Client: The target is the host cell division inhibitor Icd-like protein from Enterobacterales: MAGLQSTQTRPKFQYRFLALRRHSPNTAPRPLAVEAHSEAEARRYLEPDFILVFAGRLPVQEVRHV

The starting antibody Fv, numbered sequentially along each chain, is: VH: QVQLQESGPGLVKPSETLSLTCTVSGGYDENYIYIYGWIRQPPGKGLEWIGSIRPSGSTNYNPSLKSRVTISVDTSKNQFSLKMNSMTAADTAVYYCARSEIPITEDGRITIYHNLNYWGQGTLVTVSS VL: QSALTQPPSVSGAPGQRVAISCTGSSASDIDIDNIHWYQQLPRTAPKLLIYGNDKRPSGVPDRFSGSQSGTSASLVITGLQPEDEADYFCQSYDISLSADVFGTGTKVTVL

This is the structural model for those sequences.
Amino acid sequence: MAGLQSTQTRPKFQYRFLALRRHSPNTAPRPLAVEAHSEAEARRYLEPDFILVFAGRLPVQEVRHV
Amino acid sequence: QVQLQESGPGLVKPSETLSLTCTVSGGYDENYIYIYGWIRQPPGKGLEWIGSIRPSGSTNYNPSLKSRVTISVDTSKNQFSLKMNSMTAADTAVYYCARSEIPITEDGRITIYHNLNYWGQGTLVTVSS
Amino acid sequence: QSALTQPPSVSGAPGQRVAISCTGSSASDIDIDNIHWYQQLPRTAPKLLIYGNDKRPSGVPDRFSGSQSGTSASLVITGLQPEDEADYFCQSYDISLSADVFGTGTKVTVL
Repeated sequence: MAGLQSTQTRPKFQYRFLALRRHSPNTAPRPLAVEAHSEAEARRYLEPDFILVFAGRLPVQEVRHV
Repeated sequence: QVQLQESGPGLVKPSETLSLTCTVSGGYDENYIYIYGWIRQPPGKGLEWIGSIRPSGSTNYNPSLKSRVTISVDTSKNQFSLKMNSMTAADTAVYYCARSEIPITEDGRITIYHNLNYWGQGTLVTVSS
Repeated sequence: QSALTQPPSVSGAPGQRVAISCTGSSASDIDIDNIHWYQQLPRTAPKLLIYGNDKRPSGVPDRFSGSQSGTSASLVITGLQPEDEADYFCQSYDISLSADVFGTGTKVTVL
């Protein structure tokens, strides 16, 4: 398990989606994964370009700072 | 190789509307997310982000400027534009356009960066009677 | 105006090391894991120098490096050269406002 950060850093997760690009409708849906602090952040970043179906969240490995 | 070039008038009268266009030369790659931005720099001062637009037309604006800024895109011409209403002397600045390029890996992974990869050369806009 | 604060200036002799800090305001929601750095030579557009705190685009010399610790990020220039005399800006993203934010800027002078 990765080391814990202080309360000054916010953890990221890998947010996973099935995604269809809005301006290229001839393409098939594809899986996308993005590191973000929340699903809302991930959606704000991706939804302008993609139609998204949420597919889960996984932890991201954290590096302990000395 | 990507190039961005700003065009528009260099002189704007107080209270009038600034209109600038950025022309983008360079190919589109489905393995990238492209975000286009406008940034300004008053003479001798720092950089201020104005806003951004995506090829879909979706925009984000600097909250302090949002009430008087409109950014638009015309993908058929590879252009995006800035309109800023109610110009004052405080709006005298070099205006830059820029593009962010966010890669999507072969397995669909994206790391969200908000960096600006390519910049135009800038155009000075003076607000004066 | 800026939620990211930098020292106004730093200086060094050729061959020396200089460091530039970029510190987020405690009142802001800056994504400290995504600090970017730009070099602006006199009368030119900014150029991306470092992204994602520590990543260097192709073509940027390895004497430029970035790091992040706590609420602060740093750009380090080793082996300082006369052509490194420029303005340097950090930049990040305010998560709550969905807005890009530039640092106050630092002038690097080569003595």

Consultant: All structures and outcomes here are computed, and no affinity is measured.

Client: With H: and L: marking antibody chains and target residues unprefixed, what do H:p.Ile35Val and H:p.Ile104Arg do? H:Ile35 rests on Tyr45, while H:Ile104 grazes Arg21, Arg30, Leu32 and Phe50.

Consultant: This variant is predicted to bind far more weakly, with no reliable pose. An arginine beside two target arginines may be repelled, though neither replacement is isolated. The starting design remains the template.

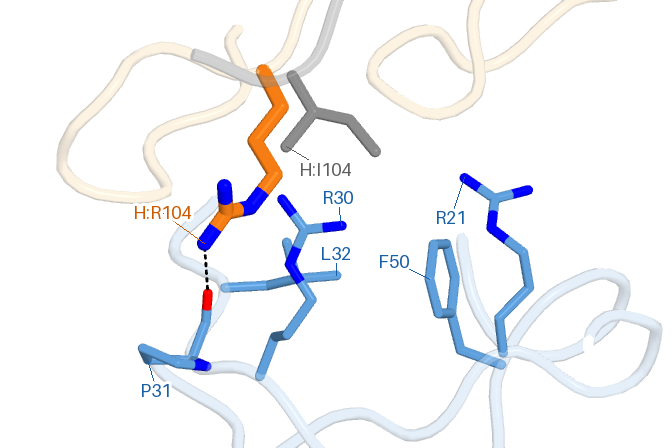
H:p.Ile104Arg near Arg21, Arg30, Leu32 and Phe50, with the old side chain gray, the new orange and target residues blue. These views use one predicted model apiece and draw its polar contacts as dashes; only those that persist from model to model count as bonds in the text.

Client: What about H:p.Arg54Leu with L:p.Tyr93Leu? H:Arg54 hydrogen-bonds to Tyr45's backbone, touches Tyr45 and Pro48, and salt-bridges Asp49. L:Tyr93 has no stable contact.

Consultant: The pair is predicted to bind more tightly and becomes the template. In a shifted pose, H:Leu54 lies against Arg44 and Tyr45, L:Leu93 brushes Glu41, and H:Ser58 hydrogen-bonds to Arg44. Better seating against this helix may help, but either replacement could be responsible.

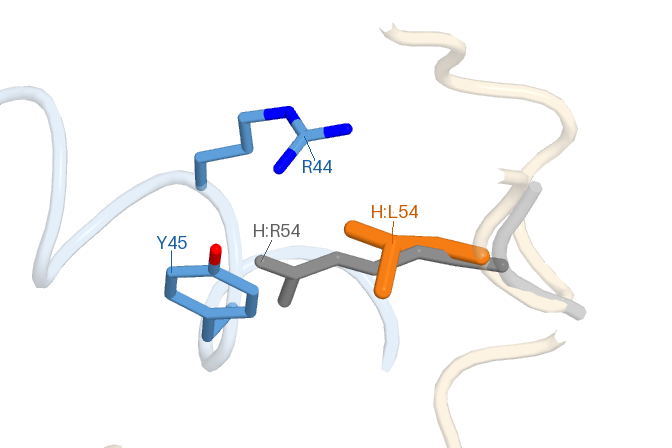
H:p.Arg54Leu beside Arg44 and Tyr45, with the old binder overlaid on the new pose.

Client: Suppose we combine H:p.Arg109Met, H:p.Ile112Trp and L:p.Ile95Asn? The old residues respectively skim Gln14 and Ala33, contact Val34 and Tyr45, and cover Arg10 and His37.

Consultant: Predicted binding is weaker, so the template stays. The pose changes: H:Met109 meets Gln14 and Ala33, H:Trp112 meets Tyr45 and Leu46, and L:Asn95 loses touch. Tryptophan's bulk or the lost light-chain packing could account for it.

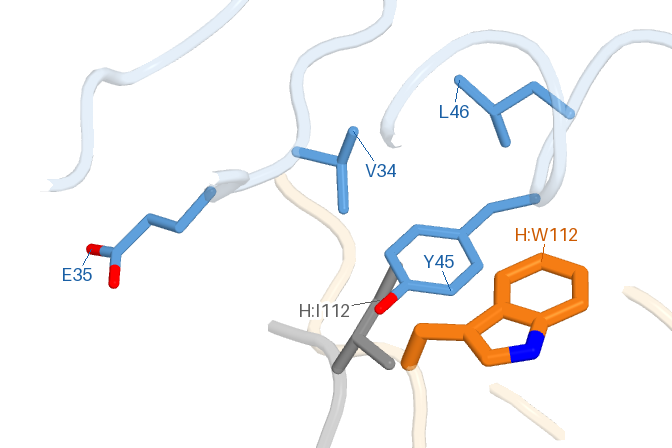
H:p.Ile112Trp among Val34, Glu35, Tyr45 and Leu46.

Client: And H:p.Ile35Val, at the Tyr45 contact, paired with H:p.Arg109Val, on the fringe of Gln14 and Ala33?

Consultant: Predicted binding is essentially unchanged, and neither is kept. H:Val35 still reaches Tyr45, and H:Val109 brushes Ala33. Valine seems sufficient at H:35, which casts suspicion on H:Arg104 in the earlier pairing.

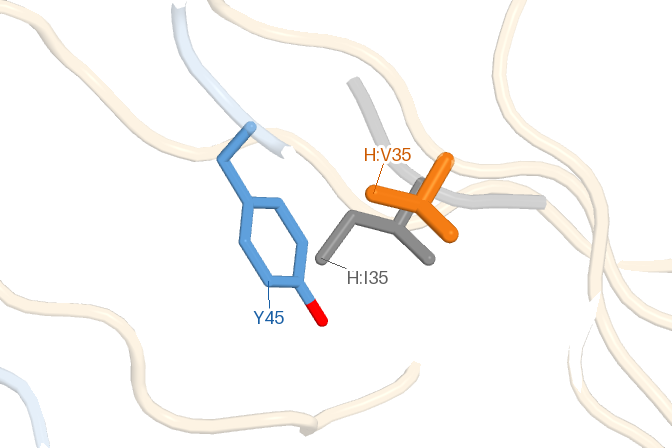
H:p.Ile35Val beside Tyr45.

Client: How do H:p.Glu30Ser and L:p.Asp100Leu fare? H:Glu30 leans on Arg21 and bonds to it through its backbone; L:Asp100 makes no lasting contact.

Consultant: They are predicted to bind about as tightly, leaving the template in place. H:Ser30 keeps the backbone bond, which needs no particular side chain, and L:Leu100 stays clear of the target.

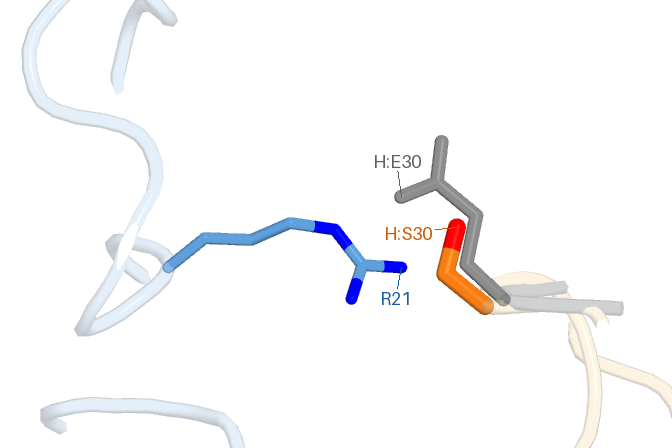
H:p.Glu30Ser beside Arg21.

Client: What of H:p.Arg109Tyr with H:p.Leu116Phe? The arginine skims Gln14 and Ala33, and the leucine has no regular partner.

Consultant: The prediction hardly moves, so neither carries forward. H:Tyr109 packs against and hydrogen-bonds to Gln14 and Glu35, while H:Phe116 remains unengaged. Losses elsewhere, including the L:Asp29 salt bridge to Arg10, may cancel the gains.

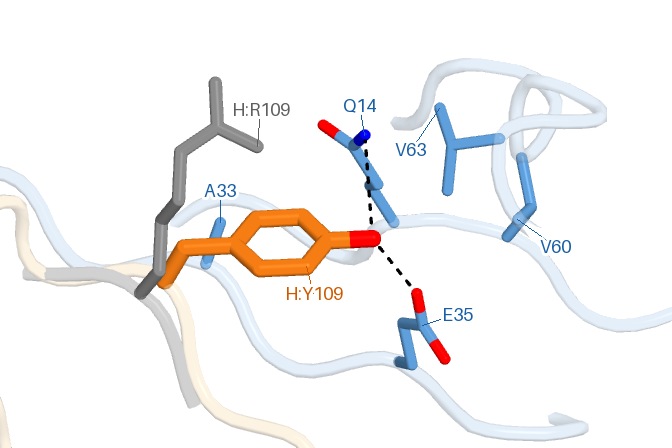
H:p.Arg109Tyr near Gln14, Ala33 and Glu35.

Client: Consider H:p.Glu106Asp, L:p.Leu93Phe and L:p.Ser96Asn. H:Glu106's backbone bonds to Arg30, L:Leu93 grazes Glu41, and L:Ser96 grazes Arg10.

Consultant: Predicted binding holds level, and the template stands. H:Asp106 preserves the backbone bond, L:Phe93 finds no stable contact, and L:Asn96 just reaches Gln8 and Arg10. The original side chains probably contribute little directly.

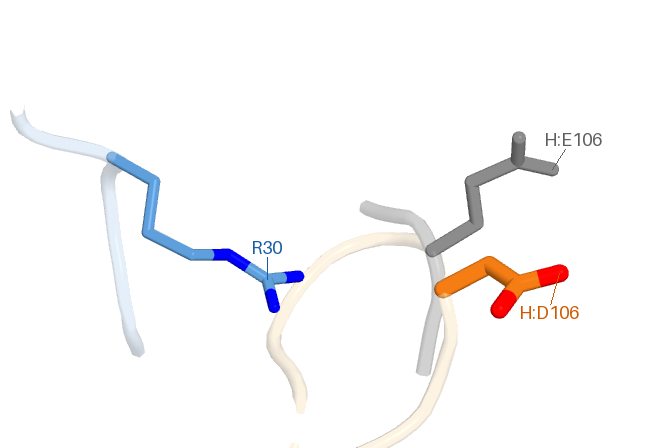
H:p.Glu106Asp beside Arg30.

Client: What happens with H:p.Ser58Trp, H:p.Gly108Trp and H:p.Ile112Ala? H:Ser58 hydrogen-bonds to Arg44, H:Gly108 pairs backbones with Ala33, and H:Ile112 sits on Val34 and Tyr45.

Consultant: This variant is predicted to bind much more weakly and is dropped. No dependable pose emerges. Tryptophans could crowd these close approaches, and alanine removes hydrophobic surface, but the effects cannot be separated.

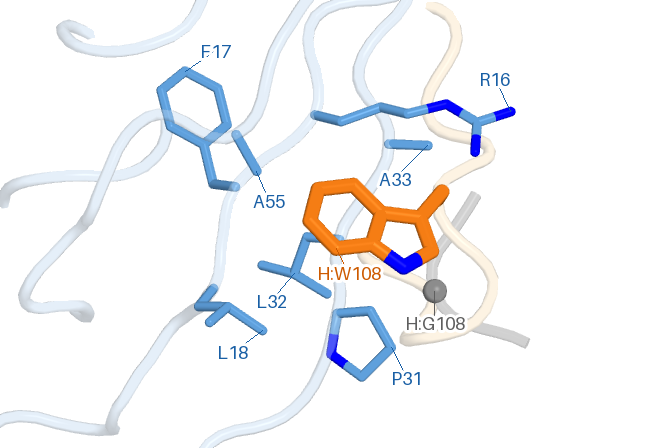
H:p.Gly108Trp near Pro31, Leu32 and Ala33, with the variant overlaid on the template's pose.

Client: How about H:p.Thr59Gly, L:p.Asp31Tyr and L:p.Leu93Lys? H:Thr59 and L:Leu93 lightly touch Arg44 and Glu41 respectively. L:Asp31 salt-bridges Lys12, and both touches and hydrogen-bonds to His37.

Consultant: The trio is predicted to bind more weakly and is set aside. H:Gly59 still grazes Arg44, and L:Lys93 gains a salt bridge to Glu41, but L:Tyr31 merely brushes Ser6 and Gln8. Losing the aspartate's polar network plausibly outweighs the new bridge.

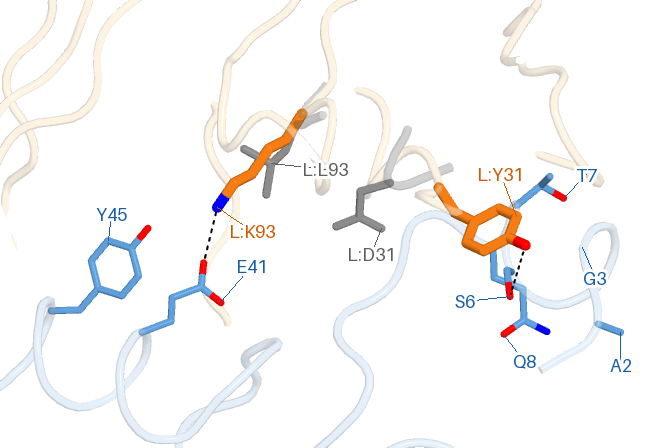
L:p.Asp31Tyr and L:p.Leu93Lys near Ser6, Gln8 and Glu41, with the old binder overlaid on the new pose.

Client: Take H:p.Leu54Arg with L:p.Leu93Ile, where the leucines respectively contact Arg44 and Tyr45, and graze Glu41.

Consultant: Little changes in predicted binding, and the template keeps both leucines. H:Arg54 meets Pro48 and salt-bridges Asp49, while L:Ile93 has no lasting contact. Since arginine serves comparably here, the earlier gain may owe something to removing L:Tyr93.

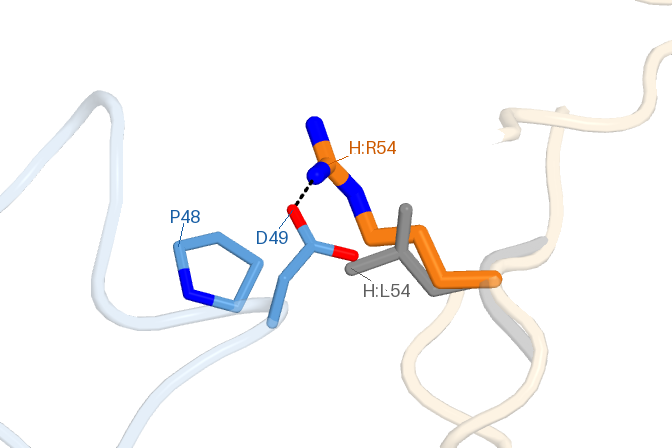
H:p.Leu54Arg beside Pro48 and Asp49, with the old binder overlaid on the new pose.

Client: And H:p.Ile33Phe with H:p.Leu54Trp? Both old residues touch Tyr45, and H:Leu54 also touches Arg44.

Consultant: Far weaker binding is predicted, so the template stays. H:Phe33 moves to Asp49 and Phe50, H:Trp54 moves to Pro48 and Asp49, and H:Ile35 also leaves Tyr45. Together, the rings may be too bulky to fit around that tyrosine.

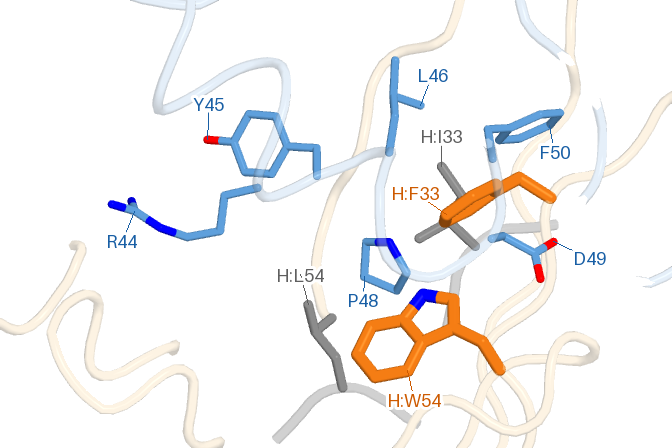
H:p.Ile33Phe and H:p.Leu54Trp near Tyr45, Pro48, Asp49 and Phe50.

Client: What follows from H:p.Glu106Lys and H:p.Arg109Lys, at the backbone bond to Arg30 and the faint contact with Gln14 and Ala33?

Consultant: Predicted binding stays about the same, and neither is adopted. Both lysines keep those contacts. Even charge reversal is tolerated at H:106, presumably because its backbone does the work.

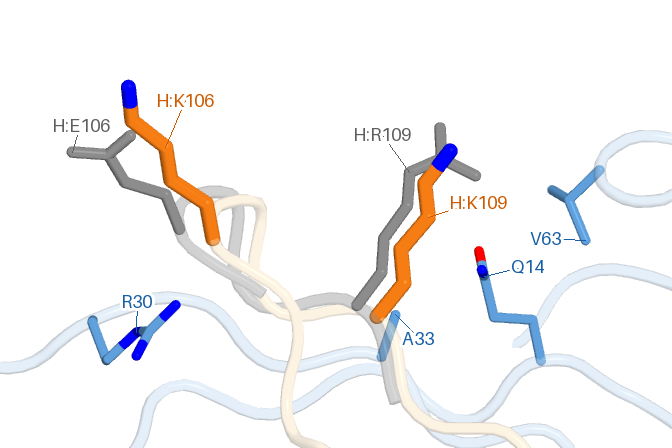
H:p.Glu106Lys and H:p.Arg109Lys near Gln14, Arg30 and Ala33.

Client: Suppose we try H:p.Leu54Glu, H:p.Thr105Asn and H:p.Gly108Arg? H:Leu54 rests on Arg44 and Tyr45; the other two make backbone bonds to Arg30 and Ala33 respectively.

Consultant: The variant is predicted to bind far more weakly, lacks a credible pose and is discarded. Glutamate may suit the site near Asp49 poorly, or arginine may obstruct the backbone pairing. Both variants replacing H:Gly108 fare badly, though neither isolates it.

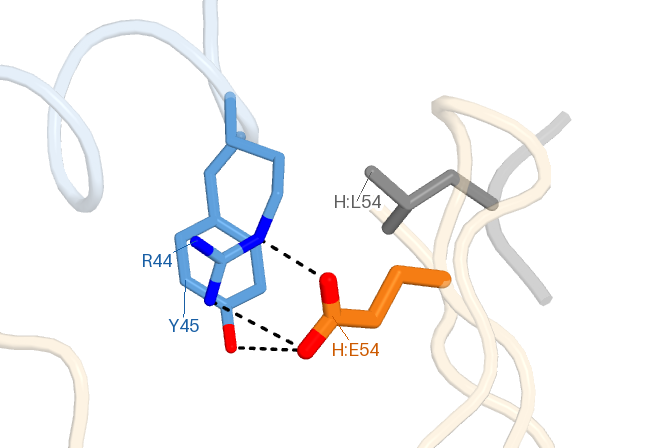
H:p.Leu54Glu beside Arg44 and Tyr45.

Client: What about H:p.Ser100Glu with H:p.Thr111Ile? H:Ser100 has no stable contact, while H:Thr111 touches and hydrogen-bonds to Glu35.

Consultant: They are predicted to bind more tightly, giving a new template. H:Glu100 remains unengaged, and H:Ile111 lies against Glu35 without the hydrogen bond. The contacts do not explain the gain, although isoleucine's preference for extended backbones might steady CDR-H3.

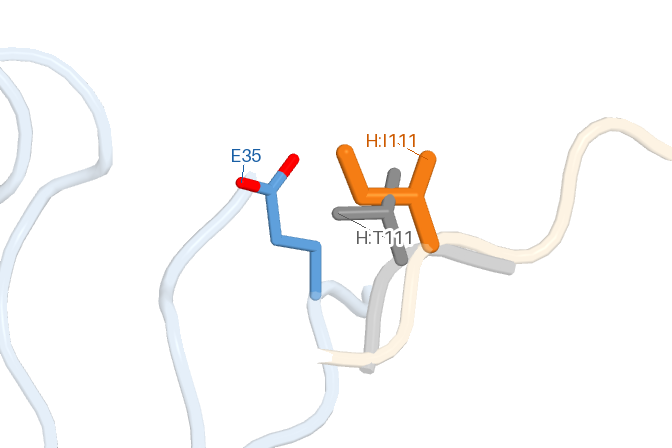
H:p.Thr111Ile beside Glu35.

Client: How do H:p.Ile35Val, H:p.Asp107Glu and L:p.Ser98Asp fare? In this template, the old residues only graze Tyr45, Arg30 and Arg10 respectively.

Consultant: This variant is predicted to bind more tightly and becomes the template. H:Val35 and H:Ile102 settle against Tyr45, H:Ile110 regains Leu46, and H:Glu107 brushes Arg30 and Pro31. L:Asp98 approaches the like-charged Glu41, normally a penalty. Improved hydrophobic packing may outweigh that, but no single replacement earns the credit.

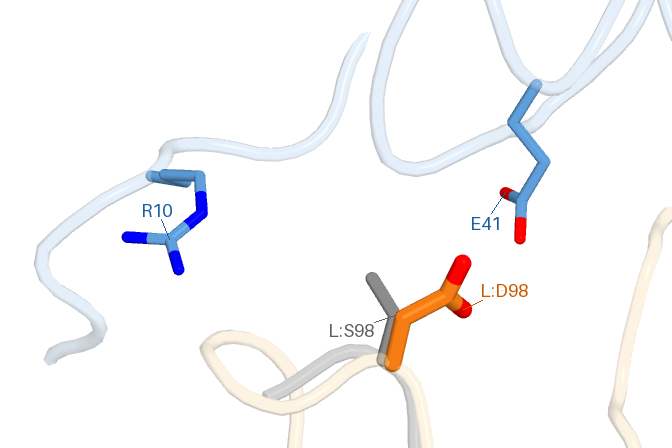
L:p.Ser98Asp near Arg10 and Glu41.

Client: Which design comes out best overall?

Consultant: That latest template, which has a confidently modelled interface and is predicted to bind far more tightly than the start. It carries H:p.Ile35Val, H:p.Arg54Leu, H:p.Ser100Glu, H:p.Asp107Glu, H:p.Thr111Ile, L:p.Tyr93Leu and L:p.Ser98Asp.

Its sequence is: VH: QVQLQESGPGLVKPSETLSLTCTVSGGYDENYIYVYGWIRQPPGKGLEWIGSILPSGSTNYNPSLKSRVTISVDTSKNQFSLKMNSMTAADTAVYYCAREEIPITEEGRIIIYHNLNYWGQGTLVTVSS VL: QSALTQPPSVSGAPGQRVAISCTGSSASDIDIDNIHWYQQLPRTAPKLLIYGNDKRPSGVPDRFSGSQSGTSASLVITGLQPEDEADYFCQSLDISLDADVFGTGTKVTVL

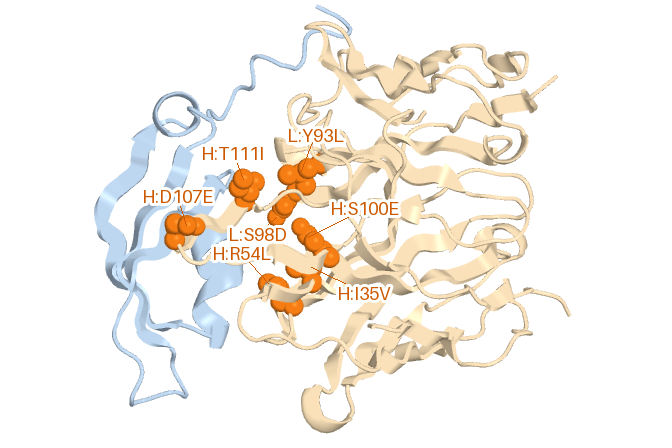
The whole final complex, with the target pale blue, the binder pale orange and side chains differing from the start as orange spheres.

Client: What does this target want from a binder?

Consultant: The predictions favor aliphatic side chains around Tyr45 and its hydrophobic neighbors: H:Ile33, H:Val35, H:Leu54, H:Ile102, H:Ile104, H:Ile110 and H:Ile112, although H:54 also accepts arginine. They favor CDR-H3 backbone pairing with Ala33 and Glu35, with glycine at H:108 and isoleucine at H:111, and a small polar H:Ser58 facing Arg44. In the light chain, L:Asp29 and L:Asp31 complement Arg10 and Lys12, while L:Ile95 covers Arg10 and His37. H:30, H:106 and H:109 tolerate variety.

The likely hazards, all inferred from combined replacements, are bulky rings at H:33, H:54, H:58 or H:112, large residues at H:108, positive charge at H:104, and losing L:Asp31 or L:Ile95.